Q: The target is bacterial holo-[acyl-carrier-protein] synthase: MIRGIGIDIIEVARIEANIHKYGQKFLDKVFTEEEQKYCQSFRQSSKNFAGRFAAKEAVVKALGTGLTGGLSWTDLAILNNEQGKPYLALTDTFKKHFKNPLIHISISHCQEYATATAIWEE

The starting design is a 65-residue minibinder: SARRMMRRVERKVEAIVAKSERRGAPPPEAEWRAMEAEAHAGQRAYPGESGRLSLLLIVLSILRN

Modelled complex:
């Protein structure tokens, strides 16, 4: 049973501008070290960062409560398997807060935008 | 409308960010806590309009540290 659905769209340029202005401080607030290493392996990393932010926002929307209760954006990570497919990894803190939710994600981007969907299932 | 309400909250956060950057100092704790609470309430009330506000709150959290 689907318990929630979330979608987000974000301008790649908005993510790029924040990375440019605030640098590592911005990256550390939003992305785990593992996410940063992966995204920075690409020449145009801003699209990858934007996709991950869109995915995290979509997950939070699907859950319906916002990012509250002492949770941070680094309590969610978008990682990649050996085939390069993105998947959602959650900290124990996040899992305890939401009772170990089962969530599926999909991410897409073009030159100007990144978008993601999240489906929270029973 | 939900868009006008969220734009109002966004402008308030933008103003606090700009003030903090002009002064070269973090916003007063009471000010950023009050604004963060108002912003989160807006996101709960209008979830479809939340993405830009999330980025502004992240910037605010950088400046308070």
């Amino acid at each position: 049973m689907i318990r929630g659905i979330g979608i987000d769209i974000i301008e790649v340029a908005r993510i790029e501008a924040n990375i440019h202005k605030y640098g590592q401080k911005f990256l550390d607030k939003v992305f785990t070290e593992e996410e940063q290493k992966y995204c920075q392996s690409f020449r145009q990393s801003s699209k990858n960062f934007a996709g991950r932010f869109a995915a995290k926002e979509a997950v939070v929307k699907a859950l319906g409560t916002g990012l509250t209760g002492g949770l941070s954006w680094t309590d969610l990570a978008i990682l990649n398997n050996e085939q390069g497919k993105p998947y959602l990894a959650l900290t124990d803190t996040f899992k305890k807060h939401f009772k170990n939710p089962l969530i599926h994600i999909s991410i897409s981007h073009c030159q100007e935008y990144a978008t993601a969907t999240a489906i929270w299932e029973e | 409308s939900a868009r006008r309400m969220m734009r109002r909250v966004e402008r308030k956060v933008e103003a606090i960010v700009a003030k903090s950057e002009r002064r070269g100092a973090p916003p007063p704790e009471a000010e950023w806590r009050a604004m963060e609470a108002e912003a989160h309430a807006g996101q709960r009330a209008y979830p479809g309009e939340s993405g830009r506000l999330s980025l502004l709150l992240i910037v605010l959290s950088i400046l308070r540290n």

How does it sit?

A: Every structure and outcome here is a model's prediction, not an experimental finding. The binder's third helix lays L55, I58, V59 and I62 against a largely helical target patch that includes Y22, F26, F53 and W73. Binder S50 and S54 hydrogen-bond to target E57, while E21, on the binder's first helix, pairs with target K21.

Q: Binder L55 rests against target I10, R14, I15, F26 and F53, and V59 against target Y22. Will the target be bound less tightly after L55->V + V59->F?

A: Yes, far less tightly, by prediction, and no reliable pose emerges. Valine may underfill leucine's site, or phenylalanine may crowd its neighbours.

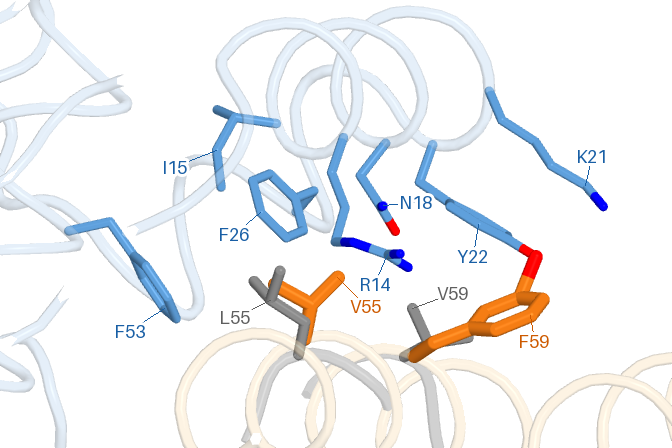
L55->V + V59->F, with old side chains gray, new ones orange, and target residues including Y22, F26 and F53 blue. Each close-up shows one of several predicted models, with close polar atoms joined by dashes; the text goes by what most predictions agree on, which may be fewer bonds.

Q: Binder R33, in the second helix, has no lasting target contact. I'm curious whether R33->Q leaves the target bound more firmly.

A: No, about as firmly in the model. Glutamine makes no steady contact either, which probably explains it.

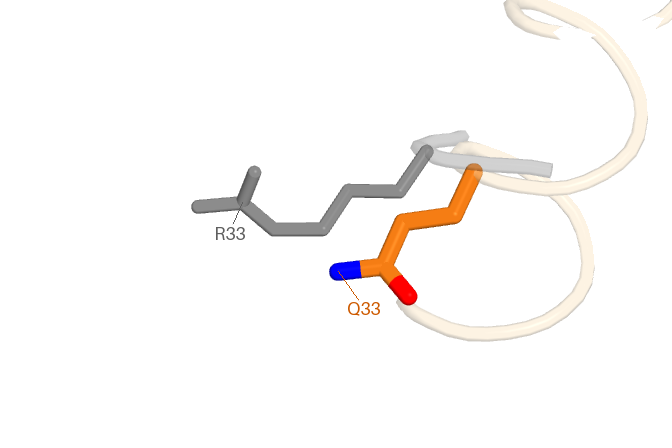
R33->Q, with no target residue close enough to draw.

Q: Binder E21 bonds to target K21 and Y22, and L55 sits by target F26 and F53. Is binding enhanced by the E21->L + L55->R variant?

A: No, predicted binding is greatly diminished, with no dependable pose. Lost polar bonds, a charge pushed among nonpolar side chains, or both could be responsible.

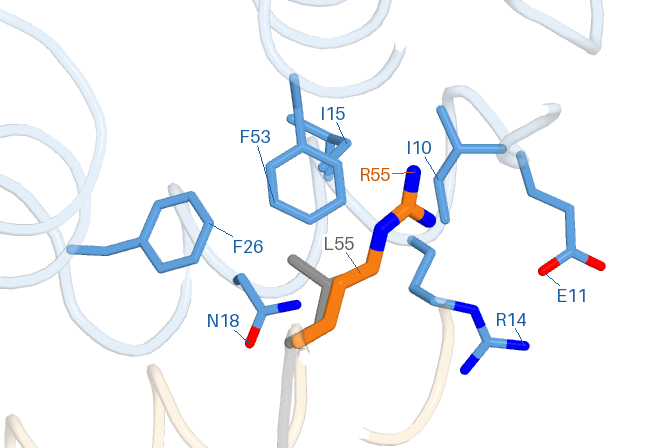
L55->R laid onto the earlier design's pose, near target I10, R14, F26 and F53.

Q: With those same contacts at binder L55, and V59 on target Y22, is binding better after L55->M + V59->M, or not?

A: Not better; it's computed to be worse. M55 touches target N18, F26 and F53 but loses I10, R14 and I15. M59 keeps target Y22, and binder I58 gains target F53. Flexible methionines may fit less snugly than the branched originals.

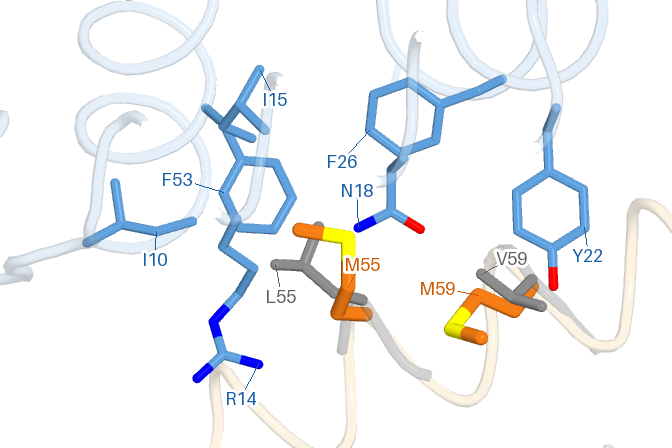
L55->M + V59->M among target I10, N18, Y22, F26 and F53.

Q: Binder R8, in the first helix, has no steady target partner. What would you anticipate from R8->K?

A: Essentially no change in predicted binding. Lysine keeps the charge and also lacks a partner, so the target presumably meets the same surface.

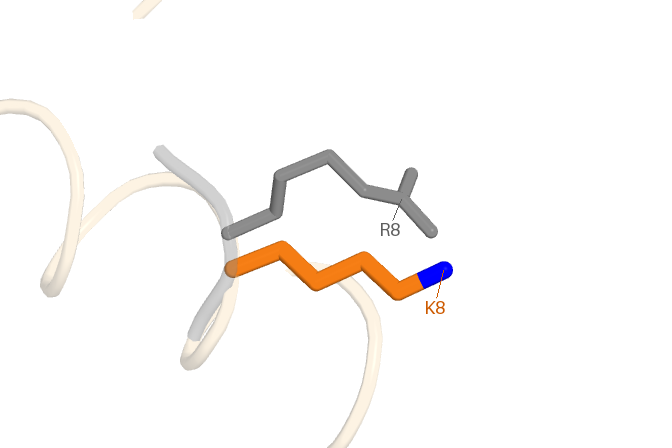
R8->K, with no target residue within drawing range.

Q: Binder P47 grazes target K61, and I58 nestles against target F26, V30 and W73. How would binding shift with P47->D + I58->Y?

A: It would likely weaken sharply, and the model settles on no convincing pose. Tyrosine may be too bulky there, or replacing proline may disturb the third helix's start.

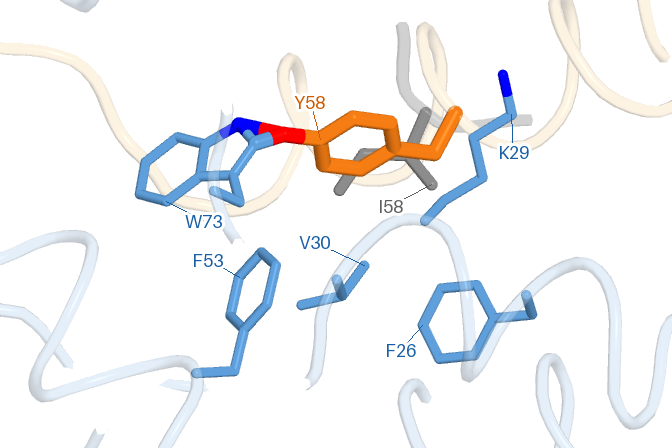
I58->Y beside target F26, V30 and W73.

Q: Binder R44, in the second helix, brushes target T65. Will the target be bound less tightly after R44->K?

A: No, about equally tightly in the prediction. Lysine has no steady contact, suggesting that light touch matters little.

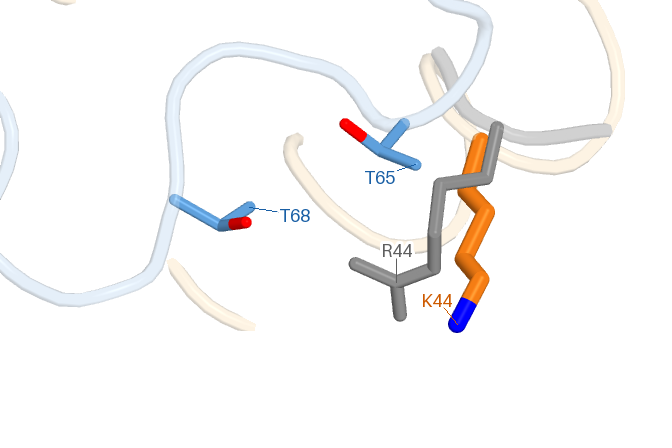
R44->K near target T65 and T68.

Q: Take binder E21, paired with target K21, and L55, in its nonpolar site. Does E21->I + L55->P hold the target more firmly than the working design?

A: No, far less firmly, the model predicts, without a trustworthy pose. Proline may break the contact helix, and isoleucine cannot form the salt bridge.

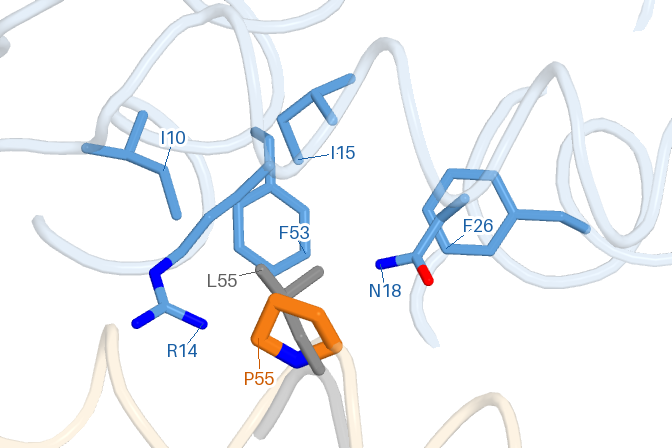
L55->P amid target I10, I15, F26 and F53.

Q: Binder R44 and G48 only skim target T65 and K61, respectively. Is binding enhanced by R44->P + G48->A?

A: No, it's predicted to be diminished. Neither new residue holds a contact. The backbones of binder E49 and G51 gain hydrogen bonds to target K61 and D8, but binder S50 loses target E57. Proline may distort the second helix, or alanine may pinch a spot suited to glycine.

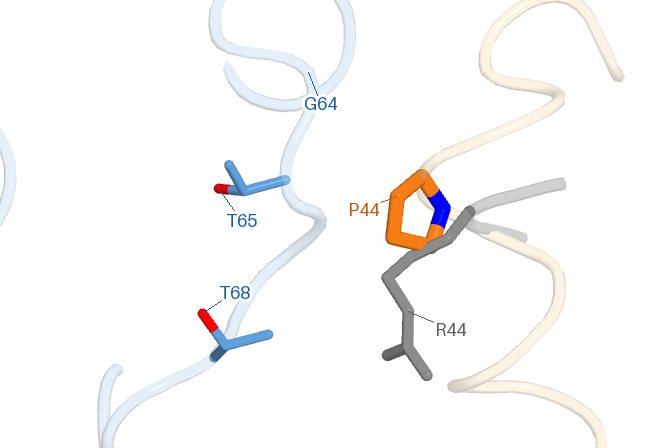
R44->P near target G64, T65 and T68.

Q: Binder V59 leans on target Y22. Is binding better after V59->F alone, or not?

A: It's worse in the model. F59 still meets target Y22, but binder E21 loses target K21 and Y22, and binder I62 loses target K29, perhaps through crowding. The decline is smaller than with L55->V included, so that swap appears to do its own harm.

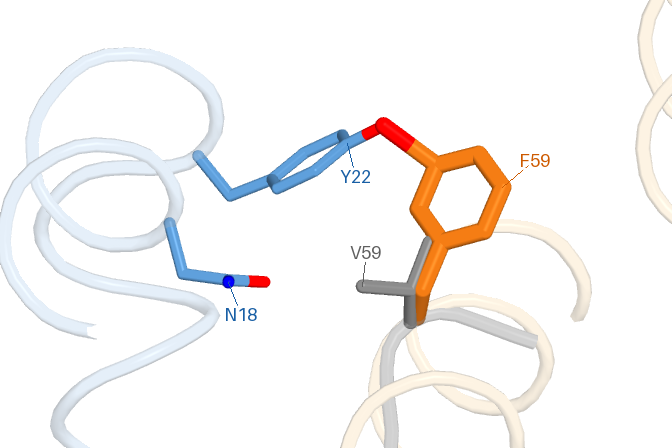
V59->F beside target N18 and Y22.

Q: Binder S61, in the third helix, just reaches target K29. What outcome would you anticipate for S61->E?

A: Essentially no computed change. E61 lies against target K29 and forms a salt bridge, but the cost of shedding water may cancel the gain.

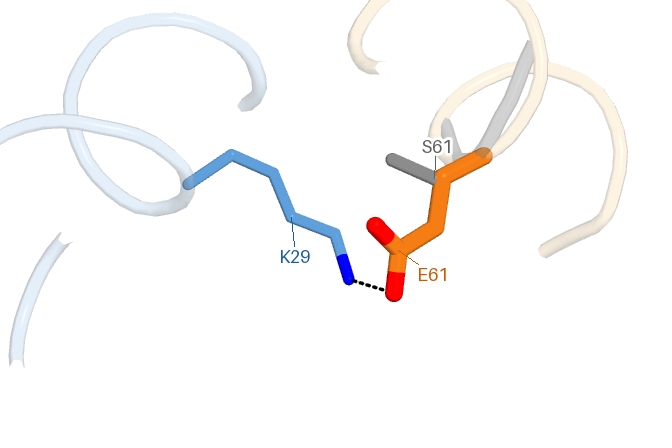
S61->E next to target K29.

Q: Binder R52 lies against the like-charged target R14, while S54 bonds to target E57 and touches W73. How would binding shift with R52->Y + S54->R?

A: It's expected to weaken. Y52 contacts target I10, E11 and R14, and R54 meets target F53 and W73 and salt-bridges E57. Yet binder E21 loses both its bonds, so the larger pair may shift the binder's seating.

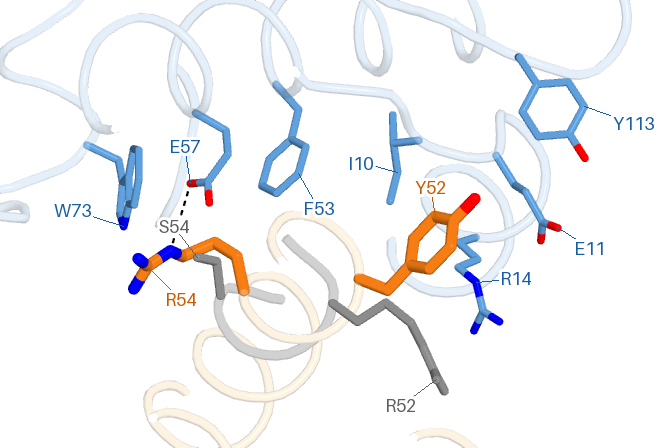
R52->Y + S54->R with target E11, R14, E57 and W73.

Q: Back at binder S61, on the fringe of target K29, will binding be less tight after S61->D?

A: No, about equally tight, as modelled. Aspartate also contacts and salt-bridges target K29, apparently without net benefit.

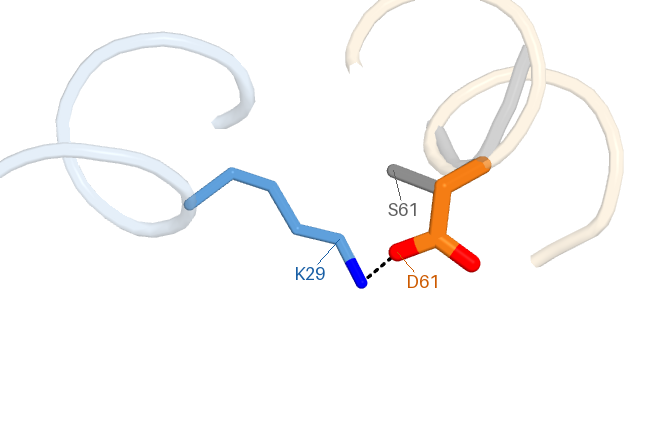
S61->D next to target K29.

Q: I'm curious about S61->A, replacing that same light touch on target K29. Is the target bound more firmly?

A: Yes, far more firmly by prediction, and this variant replaces the start as the working design. Alanine still only grazes target K29. Binder E10 gains a salt bridge to target R14, and the backbones of binder P47 and G51 bond to target K61 and D8. Binder E21 loses target Y22, and I62 loses target K29. Alanine may steady the helix without the charge or bulk of the acidic swaps.

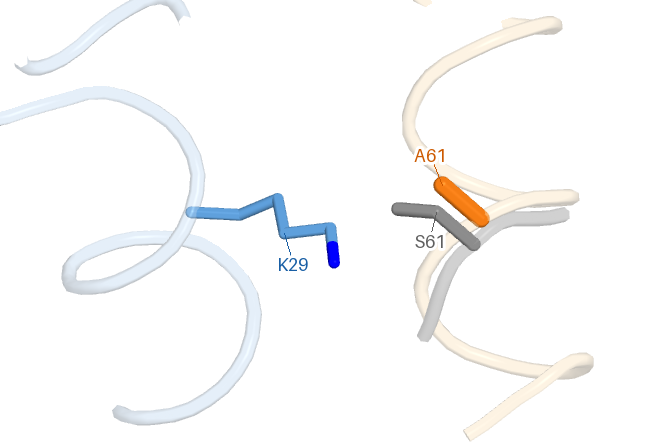
S61->A next to target K29.

Q: Binder E10 now pairs with target R14, and I58 touches target F26, K29, V30 and W73. Is binding enhanced by E10->I + I58->V?

A: No, it's greatly diminished in the model. Binder I10 has no steady partner, V58 misses target W73, and binder R52 loses a salt bridge to target E11. Lost charge pairing and thinner packing could both contribute.

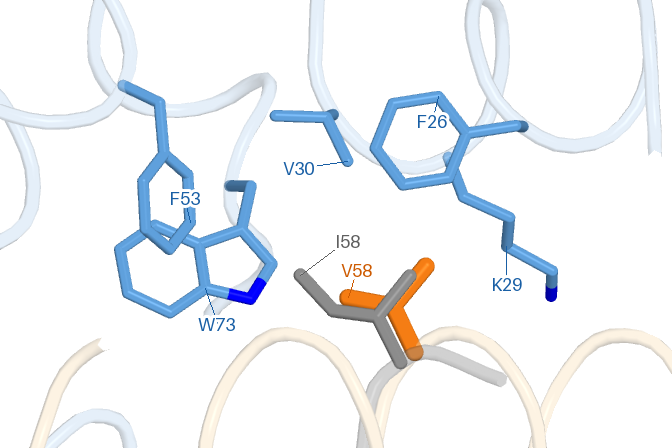
I58->V among target F26, K29, V30 and W73.

Q: Binder K19 has no steady contact, and A61 skims target K29. Is binding better after K19->R + A61->S, or not?

A: It's predicted to be far worse. R19 finds no partner and S61 still skims target K29, but binder E10 loses target R14 and G51 loses target D8. Serine is the likely cause, since it undoes a swap that helps on its own.

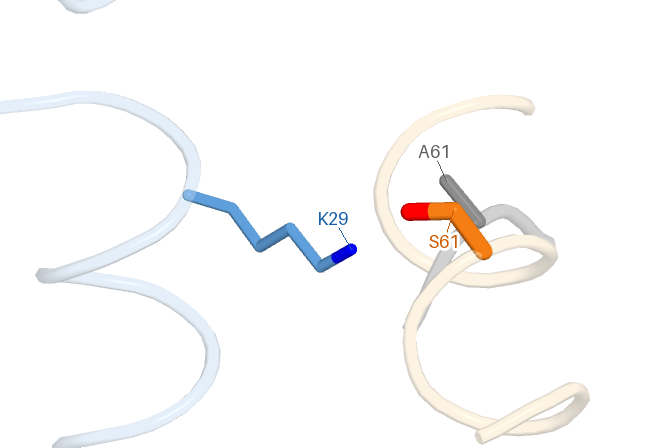
A61->S next to target K29.

Q: Binder Q43 brushes target E57, and I62 rests on target Y22, K25 and F26. What would you anticipate from Q43->Y + I62->L?

A: A steep predicted decline. Y43 still only brushes target E57 and L62 adds target K29, but binder E10 and R52 lose their salt bridges. Either swap might tilt the binder.

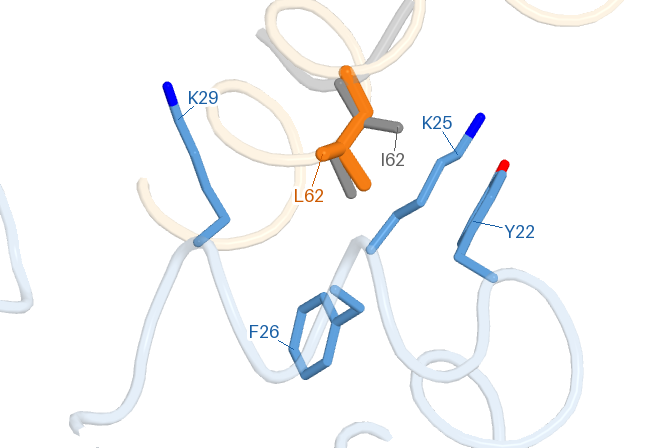
I62->L against target Y22, K25, F26 and K29.

Q: Neither binder R8 nor W32, in the second helix, steadily touches the target. How would binding shift with R8->K + W32->L?

A: It would probably strengthen, the model says, and both swaps join the working design. Neither new residue holds a contact, while binder G51 loses target D8 and I58 loses target K29, so contacts don't explain the gain. R8->K alone is neutral in the starting design, which hints at W32->L without isolating it.

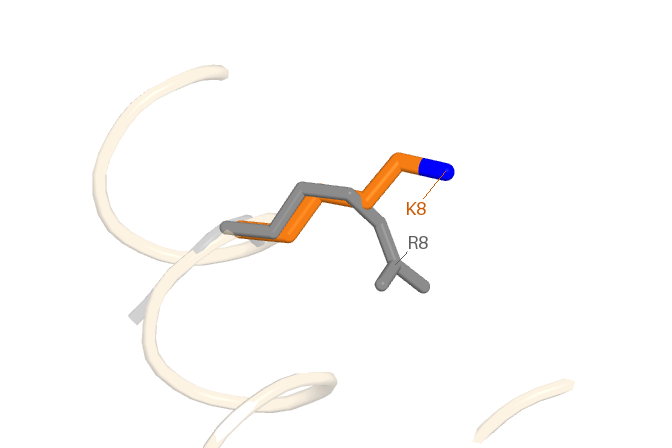
R8->K, with no target residue near enough to show.

Q: Which design is best overall?

A: The one carrying R8->K + W32->L + S61->A, with a confidently modelled interface and far better predicted binding than the start: SARRMMRKVERKVEAIVAKSERRGAPPPEAELRAMEAEAHAGQRAYPGESGRLSLLLIVLAILRN

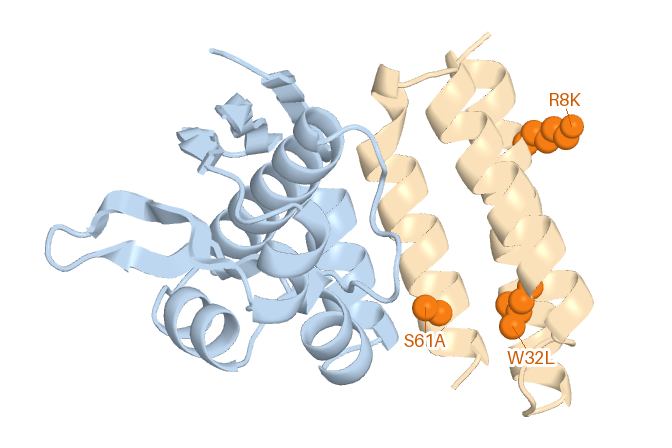
The whole final complex, target pale blue and binder pale orange, with side chains that differ from the start as orange spheres.

Q: What does this target want from a binder?

A: The predictions favor a helix with closely fitted aliphatic side chains: L55 against target I10, I15, F26 and F53, I58 against target V30 and W73, and V59 and I62 around target Y22. Around that core, the favored design keeps small, polar S50 and S54 at target E57, and pairs binder E10, E21 and R52 with target R14, K21 and E11, respectively. Much of this rests on paired swaps, so individual contributions are uncertain.

The clearest preferences are alanine at binder position 61, where an added salt bridge brings no predicted gain, and valine over phenylalanine at 59. The predictions disfavor variants that resize the core side chains, put charge among them, add proline to the helices or lose the flanking salt bridges.